Engineer: The target is a dihydrodipicolinate synthase family protein from Chloroflexota: MVIQDVEFAQVPPAMVAELASECAEIVACKMETPPTAPRIAATFDAVQGNIEVLGGGGATFLMEELGRGSTGTMPFSSTPVEFAQVFKLYRSGETDAAVEHFNERIAPLCHLVSQSPAIAVEFHKQILVKRDLIASSSVRQPAAQIDSHTQRDIDKLLERVIV

The starting binder is a nanobody, numbered sequentially along its chain: QVQLQESGGGLVQAGGSLRLSCKASGIIFRLVDLTWYRQAPGKERELVALIYNERNKATVDSVKGRFTISRDNVQNTVYLEMNNLKPEDTAVYYCNAENYYRGLEYWGQGTQVTVSS

Backbone model:
């Protein structure tokens, strides 16, 4: 189980530590209450290595969070490879290469999906279709909430991510 | 059954070149992230290069400009082109394939690269 701390349903660092000590099935927490970097640092100190501390916030501050003890983030199931490659580079001591890879492959995703949940969902579906993980005919809702400018932005990122 | 088979290793003089291949069978090759690792005697296995596609790849700094990773999804093969080889490149080289969508990981048996001075 993973404890999730978000701005509208906060789980303070001390509460995370208490829950982790009381329930062995809790293996990680995701700390998303802004500002996330100091919240991660406080949670890392409070849990004393008992569980993993993950960042969130749509991956925008991933590199800052890693520097404060975060072990990662999993904001999008459609792009696990991009995140896994950044983590591999970081854990191998290739910090500059990890930051470069993040800025080229992940940061543009963060900018697009931060605009709305509808944009994020539609982008996620289109990635899965382009990677042949779902059929285009299985998408239940078309991009009716997405204007032509947004669809062009999605298309540009699909070219970078898929091809 | 999944199999990863490395080939193309051997003995080479410093400054020389080798091309490693890793042929995969029994996996959905287009979906895997492919990684070359190496392990020198008495050292831990270390990352060398990774590739998902030509726009999503990287090499570690110590081999940047000398090693190039590529993949062929028709032949189900990942390559490591190694140029300007140095004695410190001497290691067993392993290919690794991960399908992050299914949480599956596979390793090859390795191929020896020996660079003489």
């Amino acid at each position: 189980m993973v404890i999730q701390d978000v701005e509208f349903a906060q789980v303070p660092p001390a509460m995370v530590a208490e829950l982790a000590s009381e329930c062995a099935e809790i293996v990680a927490c995701k700390m998303e209450t802004p500002p996330t970097a100091p919240r991660i640092a406080a949670t890392f100190d409070a849990v004393q290595g008992n569980i993993e501390v993950l960042g969130g916030g749509g991956a925008t501050f991933l590199m800052e969070e890693l520097g404060r003890g975060s072990t990662g983030t999993m904001p999008f199931s459609s792009t696990p490879v991009e995140f896994a490659q950044v983590f591999k580079l970081y854990r191998s001591g290739e910090t500059d290469a990890a930051v470069e890879h993040f800025n080229e492959r992940i940061a543009p995703l963060c900018h697009l999906v931060s605009q709305s949940p509808a944009i994020a969902v539609e982008f996620h579906k289109q990635i899965l279709v382009k990677r042949d993980l779902i059929a285009s005919s299985s998408v239940r809702q078309p991009a009716a909430q997405i204007d032509s400018h947004t669809q062009r932005d999605i298309d540009k990122l699909l070219e970078r991510v898929i091809v | 059954q999944v199999q990863l088979q490395e080939s193309g290793g051997g003995l080479v003089q410093a400054g020389g070149s080798l091309r490693l291949s890793c042929k995969a069978s029994g996996i959905i090759f287009r979906l895997v992230d492919l990684t070359w690792y190496r392990q020198a005697p008495g050292k831990e296995r270390e990352l060398v290069a990774l590739i998902y596609n030509e726009r999503n790849k990287a090499t570690v700094d110590s081999v940047k400009g000398r090693f190039t990773i590529s993949r062929d999804n028709v032949q189900n093969t990942v390559y490591l082109e190694m140029n300007n080889l140095k004695p410190e490149d001497t290691a067993v080289y392993y290919c690794n394939a991960e399908n992050y969508y299914r949480g599956l990981e596979y390793w090859g048996q390795g191929t020896q690269v020996t660079v003489s001075s």

Analyst: All structures and outcomes here are computed predictions, unconfirmed by experiment.

Engineer: What does Arg30→Asp + Asp33→Glu + Asn53→Asp + Asn56→His do to the nanobody?

Analyst: It is predicted to be highly deleterious, leaving no reliable binding orientation. Originally, Arg30 in CDR1 pairs with target Asp132 and Asp33 with target Lys88, while in CDR2, Asn53 and Asn56 hydrogen-bond to the target's Ile162 backbone and Glu82. Reversing the charge at 30 may cause repulsion, but no swap is isolated.

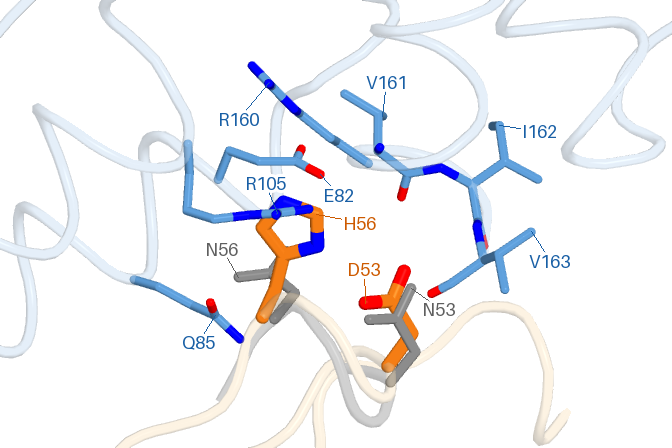
Asn56→His and Asn53→Asp are overlaid on the earlier pose near target Glu82 and Ile162, with old side chains gray, new ones orange and target residues blue. Each close-up shows one of several predicted models, with close polar atoms joined by dashes; the discussion ignores those that don't recur across predictions.

Engineer: And Leu50→Val + Tyr101→Phe?

Analyst: The modelled interface deteriorates sharply, and the placement becomes uncertain. Leu50 in CDR2 normally rests against target Gln85 and Lys88, and Tyr101 in CDR3 hydrogen-bonds to the target's Ser78 backbone and Arg131. Valine has less reach and phenylalanine lacks the hydroxyl, so either could matter.

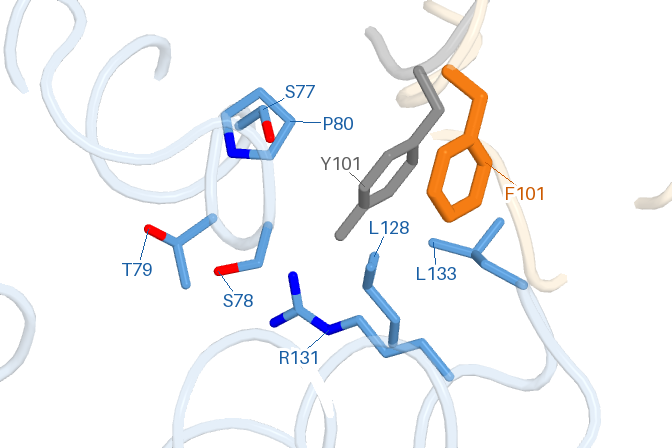
Tyr101→Phe is overlaid on the earlier pose beside target Ser78, Pro80 and Arg131.

Engineer: What about Asn56→Arg + Tyr101→Gln?

Analyst: This is expected to hurt badly, again without a dependable pose. Glutamine gives up the ring that lies against target Pro80 and Leu133. Arginine might suit target Glu82, but could also be repelled by target Arg105.

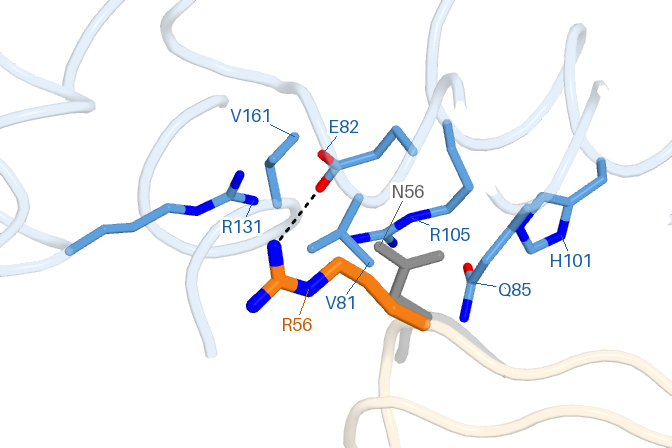
Asn56→Arg is shown among target Glu82, Gln85 and Arg105.

Engineer: How does Asn53→Ser + Glu98→Asp fare?

Analyst: It is predicted to be beneficial and becomes the best design so far. Ser53 moves the hydrogen bond from the backbone of target Ile162 to that of Val163. Asp98 in CDR3 keeps the salt bridge to target Lys88, and the binder's Asn56 gains a hydrogen bond to target Gln85. The shorter side chains may allow a closer fit.

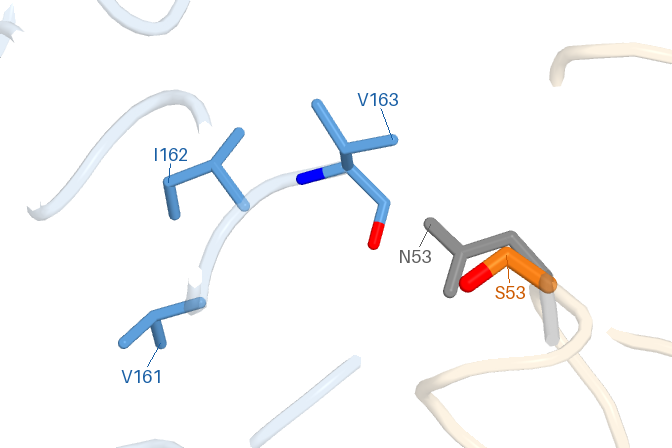
Asn53→Ser is shown beside target Ile162 and Val163.

Engineer: Building on that, what does Ile51→Val + Tyr101→Lys do?

Analyst: It is predicted to weaken binding, so it is dropped. Either residue at 51, in CDR2, only grazes target Gln85. Lys101 loses tyrosine's hydrogen bonds and ring contacts, merely brushing target Leu133, which makes it the likelier cause.

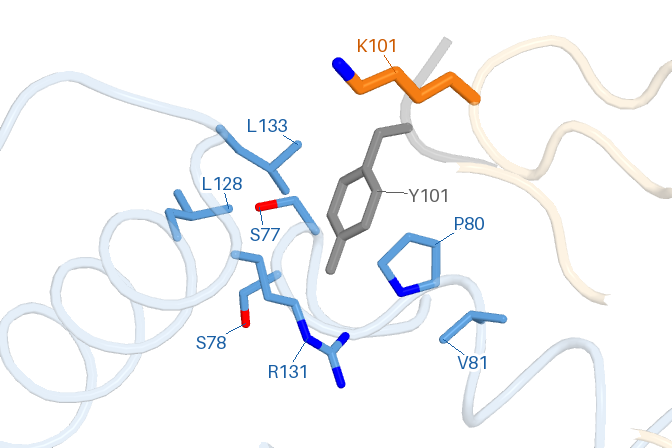
Tyr101→Lys is shown near target Ser78, Arg131 and Leu133.

Engineer: And Tyr52→Asp + Ala58→Thr, both in CDR2?

Analyst: The pair is predicted to be very harmful, with no trustworthy placement. Tyr52 had covered target Val81 and Arg131, and Ala58 had met target Leu89. Small polar replacements probably suit these nonpolar contacts poorly.

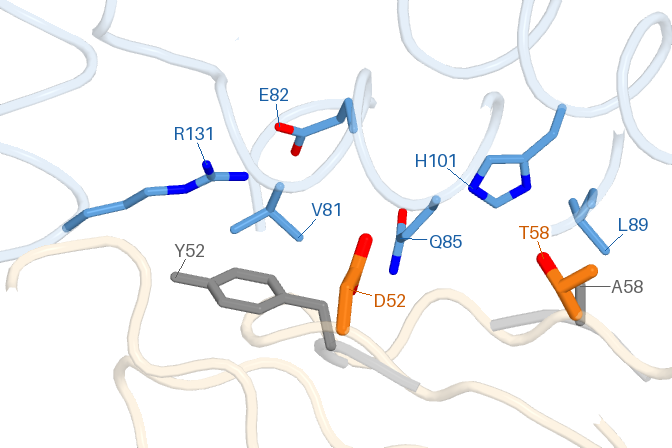
Tyr52→Asp and Ala58→Thr are overlaid on the earlier pose near target Val81, Leu89 and Arg131.

Engineer: What happens with Asp33→Ser + Asn56→Glu?

Analyst: The modelled interface deteriorates greatly. Ser33 forfeits the salt bridge to target Lys88 and hardly reaches Val81 or Gln85. Glu56 pairs with target Arg131, but loses asparagine's hydrogen bonds to target Glu82 and His101 and brings negative charge close to Glu82. Those costs seem to outweigh the new pairing.

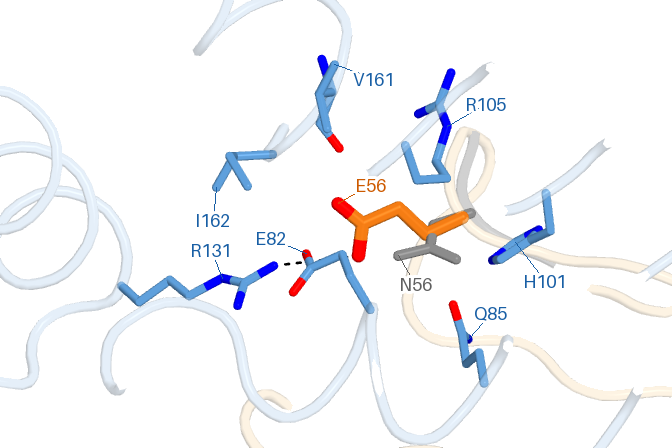
Asn56→Glu is shown among target Glu82, His101 and Arg131.

Engineer: How about Leu31→Asn + Asp33→Leu in CDR1?

Analyst: This step is expected to help and is carried forward. Asn31 trades contact with target Leu133 for a hydrogen bond to the target's Arg131 backbone. Leu33 gives up its polar bonds but nestles against target Val81, Gln85 and Lys88, while the binder's Tyr37 gains a hydrogen bond to that lysine. Position 33 apparently can do without charge if it covers this helical surface.

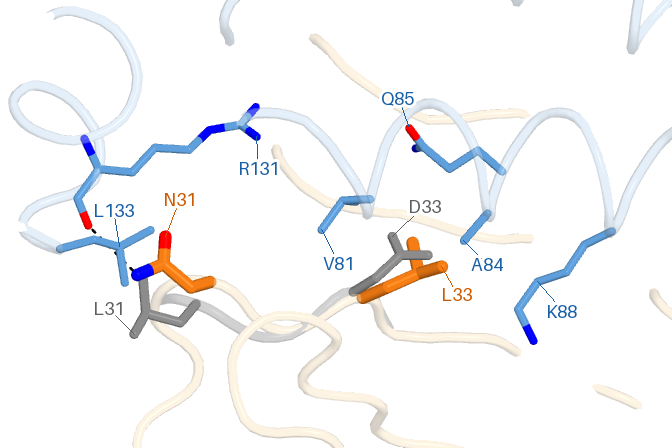
Asp33→Leu and Leu31→Asn are shown with target Val81, Gln85, Lys88 and Arg131.

Engineer: From there, what does Thr35→Asn + Tyr101→Asp do?

Analyst: Predicted binding weakens considerably. Asn35 in CDR1 makes fuller contact with target Lys88 than threonine does, but Asp101 only skims target Pro80. The binder's Asn31, Tyr52 and position 101 all lose their hydrogen bonds to target Arg131, suggesting that Tyr101 helps hold this region together.

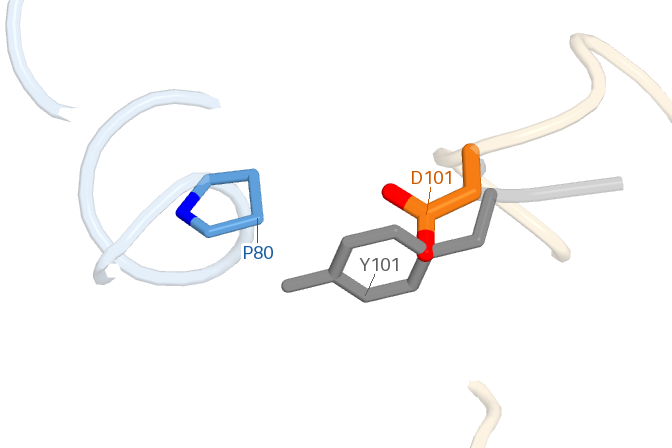
Tyr101→Asp is shown near target Pro80, with the old binder overlaid on the new pose.

Engineer: And Arg55→Val + Tyr100→Trp?

Analyst: These are predicted to be strongly deleterious. Val55 in CDR2 gains a backbone hydrogen bond to target Arg105, but loses arginine's hold on the target's Glu159 backbone and Val163. Trp100 in CDR3 still meets target Pro80 and Val81 but leaves Ala84, perhaps because the larger ring fits awkwardly.

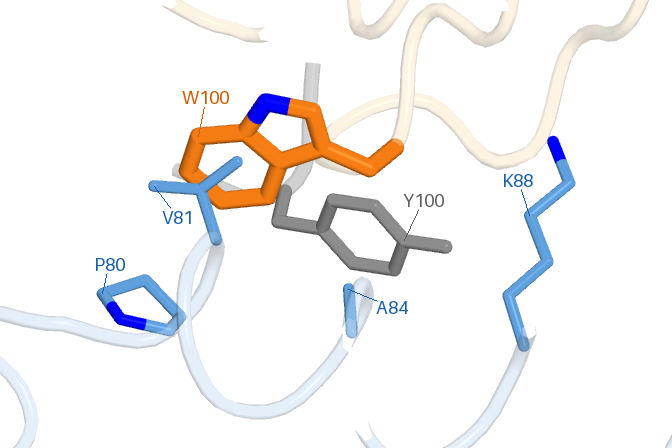
Tyr100→Trp is shown beside target Pro80, Val81 and Ala84.

Engineer: What about Leu33→Tyr + Arg55→Tyr + Asn56→Tyr + Tyr101→Phe?

Analyst: The combination is expected to hurt severely, and no convincing complex emerges. Rings may crowd the places where Leu33 meets the target helix and Asn56 hydrogen-bonds to target Gln85, His101 and Val163. Arg55's charge and Tyr101's hydroxyl also go, so the cause stays open.

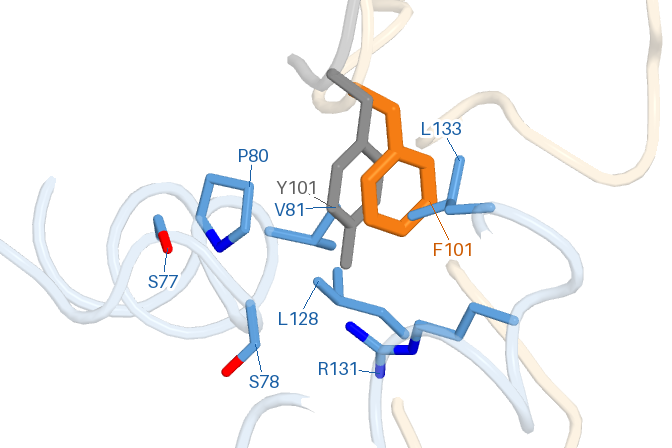
Tyr101→Phe is overlaid on the earlier pose near target Ser78, Arg131 and Leu133.

Engineer: How does Asn31→Asp + Tyr52→Met + Asn56→Asp + Tyr101→Arg turn out?

Analyst: The modelled interface deteriorates markedly. Asp31 has no lasting contact, Met52 keeps only target Val81, and Arg101 scarcely reaches target Pro80 and Leu133. Asp56 forms a salt bridge with target Arg105 but sits near target Glu82. As with glutamate earlier, an acid at 56 finds both a partner and a like charge.

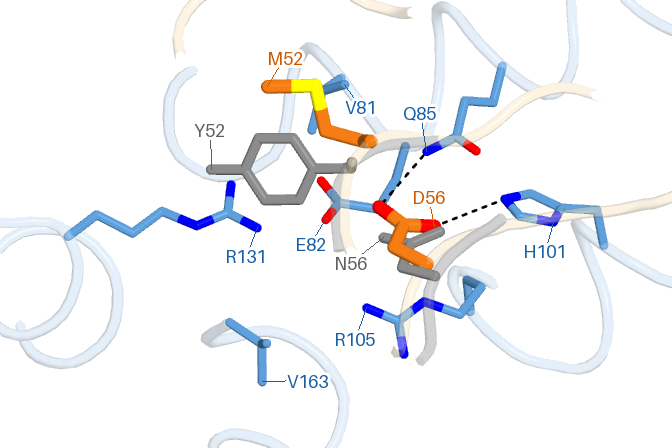
Asn56→Asp and Tyr52→Met are shown with target Val81, Glu82 and Arg105.

Engineer: And Leu33→Ser + Tyr52→Leu?

Analyst: That is predicted to weaken binding substantially. Ser33 again makes only glancing contact with target Val81 and Gln85. Leu52, like methionine, retains target Val81 but loses Arg131 and Val163. A flat ring may be better at spanning the valine and arginine.

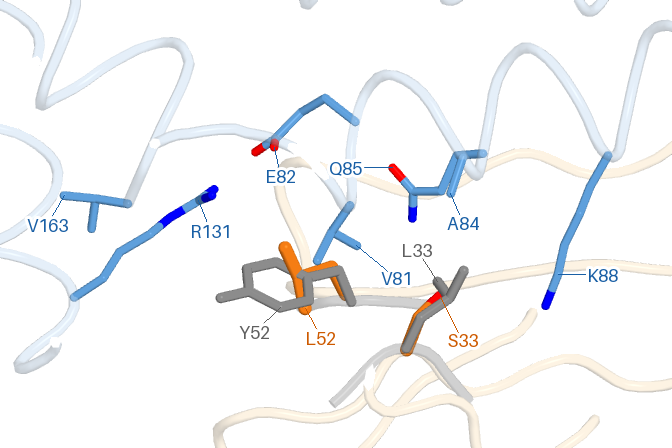
Tyr52→Leu and Leu33→Ser are shown near target Val81, Gln85 and Arg131.

Engineer: What does Tyr52→Phe + Ser53→Thr + Ala58→Val + Tyr100→Pro do?

Analyst: The modelled interface improves, making this the best design so far. Phe52 lies against target Val81 and Arg131 without tyrosine's hydrogen bond. Thr53 meets target Val163 more fully, Val58 adds target His101 to its Leu89 contact, and Pro100 still covers target Pro80, Val81 and Ala84. Snugger packing is a plausible reason, though no single swap can take the credit.

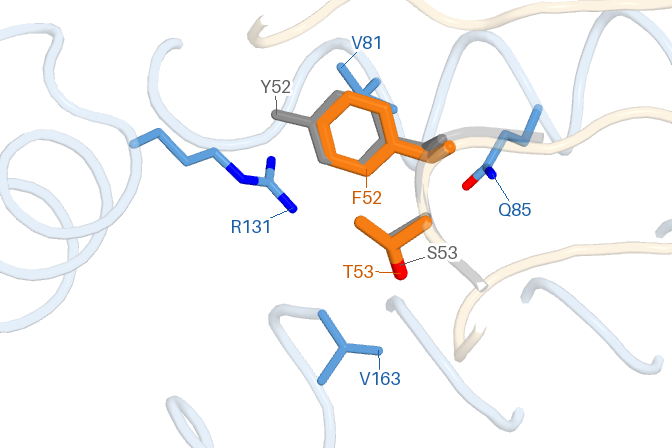
Tyr52→Phe and Ser53→Thr are shown with target Val81, Arg131 and Val163.

Engineer: On that design, what about Leu33→Ile + Asp98→Glu?

Analyst: The pair is predicted to be neutral and is not kept. Ile33 touches target Val81 instead of Ala84 while retaining Gln85 and Lys88, and Glu98 preserves the salt bridge to Lys88. The chemistry changes little, which fits the result.

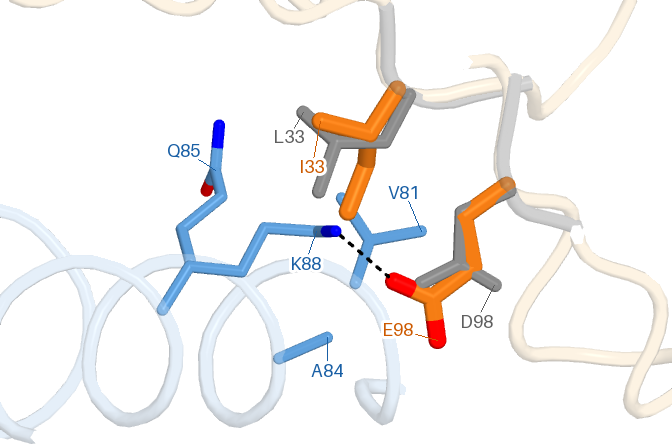
Leu33→Ile and Asp98→Glu are shown beside target Val81, Gln85 and Lys88.

Engineer: Which design comes out best overall?

Analyst: It carries Leu31→Asn + Asp33→Leu + Tyr52→Phe + Asn53→Thr + Ala58→Val + Glu98→Asp + Tyr100→Pro. Its interface is confidently modelled, and it is predicted to bind far better than the start.

Its sequence is: QVQLQESGGGLVQAGGSLRLSCKASGIIFRNVLLTWYRQAPGKERELVALIFTERNKVTVDSVKGRFTISRDNVQNTVYLEMNNLKPEDTAVYYCNADNPYRGLEYWGQGTQVTVSS

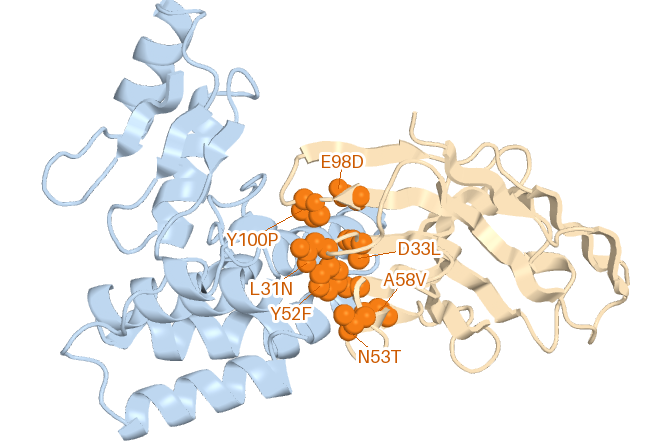
The whole final complex shows the target in pale blue, the binder in pale orange and the changed side chains as orange spheres.

Engineer: What does this target want from a binder?

Analyst: The predictions favor nonpolar coverage of the target helix from Pro80 to Leu89: leucine or isoleucine at binder position 33, leucines at 47 and 50, an aromatic ring at 52, valine at 58 and proline at 100. An acid at 98, of either length, pairs with target Lys88.

Around that patch, they favor Tyr101 between target Ser78, Pro80, Arg131 and Leu133, with Arg30 facing target Asp132 and Asn31 bonding to the target's Arg131 backbone. Thr53, Arg55 and Asn56 hold the target's C-terminal end, with neutral asparagine seemingly suited to the mixed charges around 56.

Every variant replacing Tyr101 or Asn56 is predicted to fare worse, as are those with serine at 33 or no ring at 52. These swaps always come with others, so the case against each is inferred, but they are the changes the predictions most consistently suggest avoiding.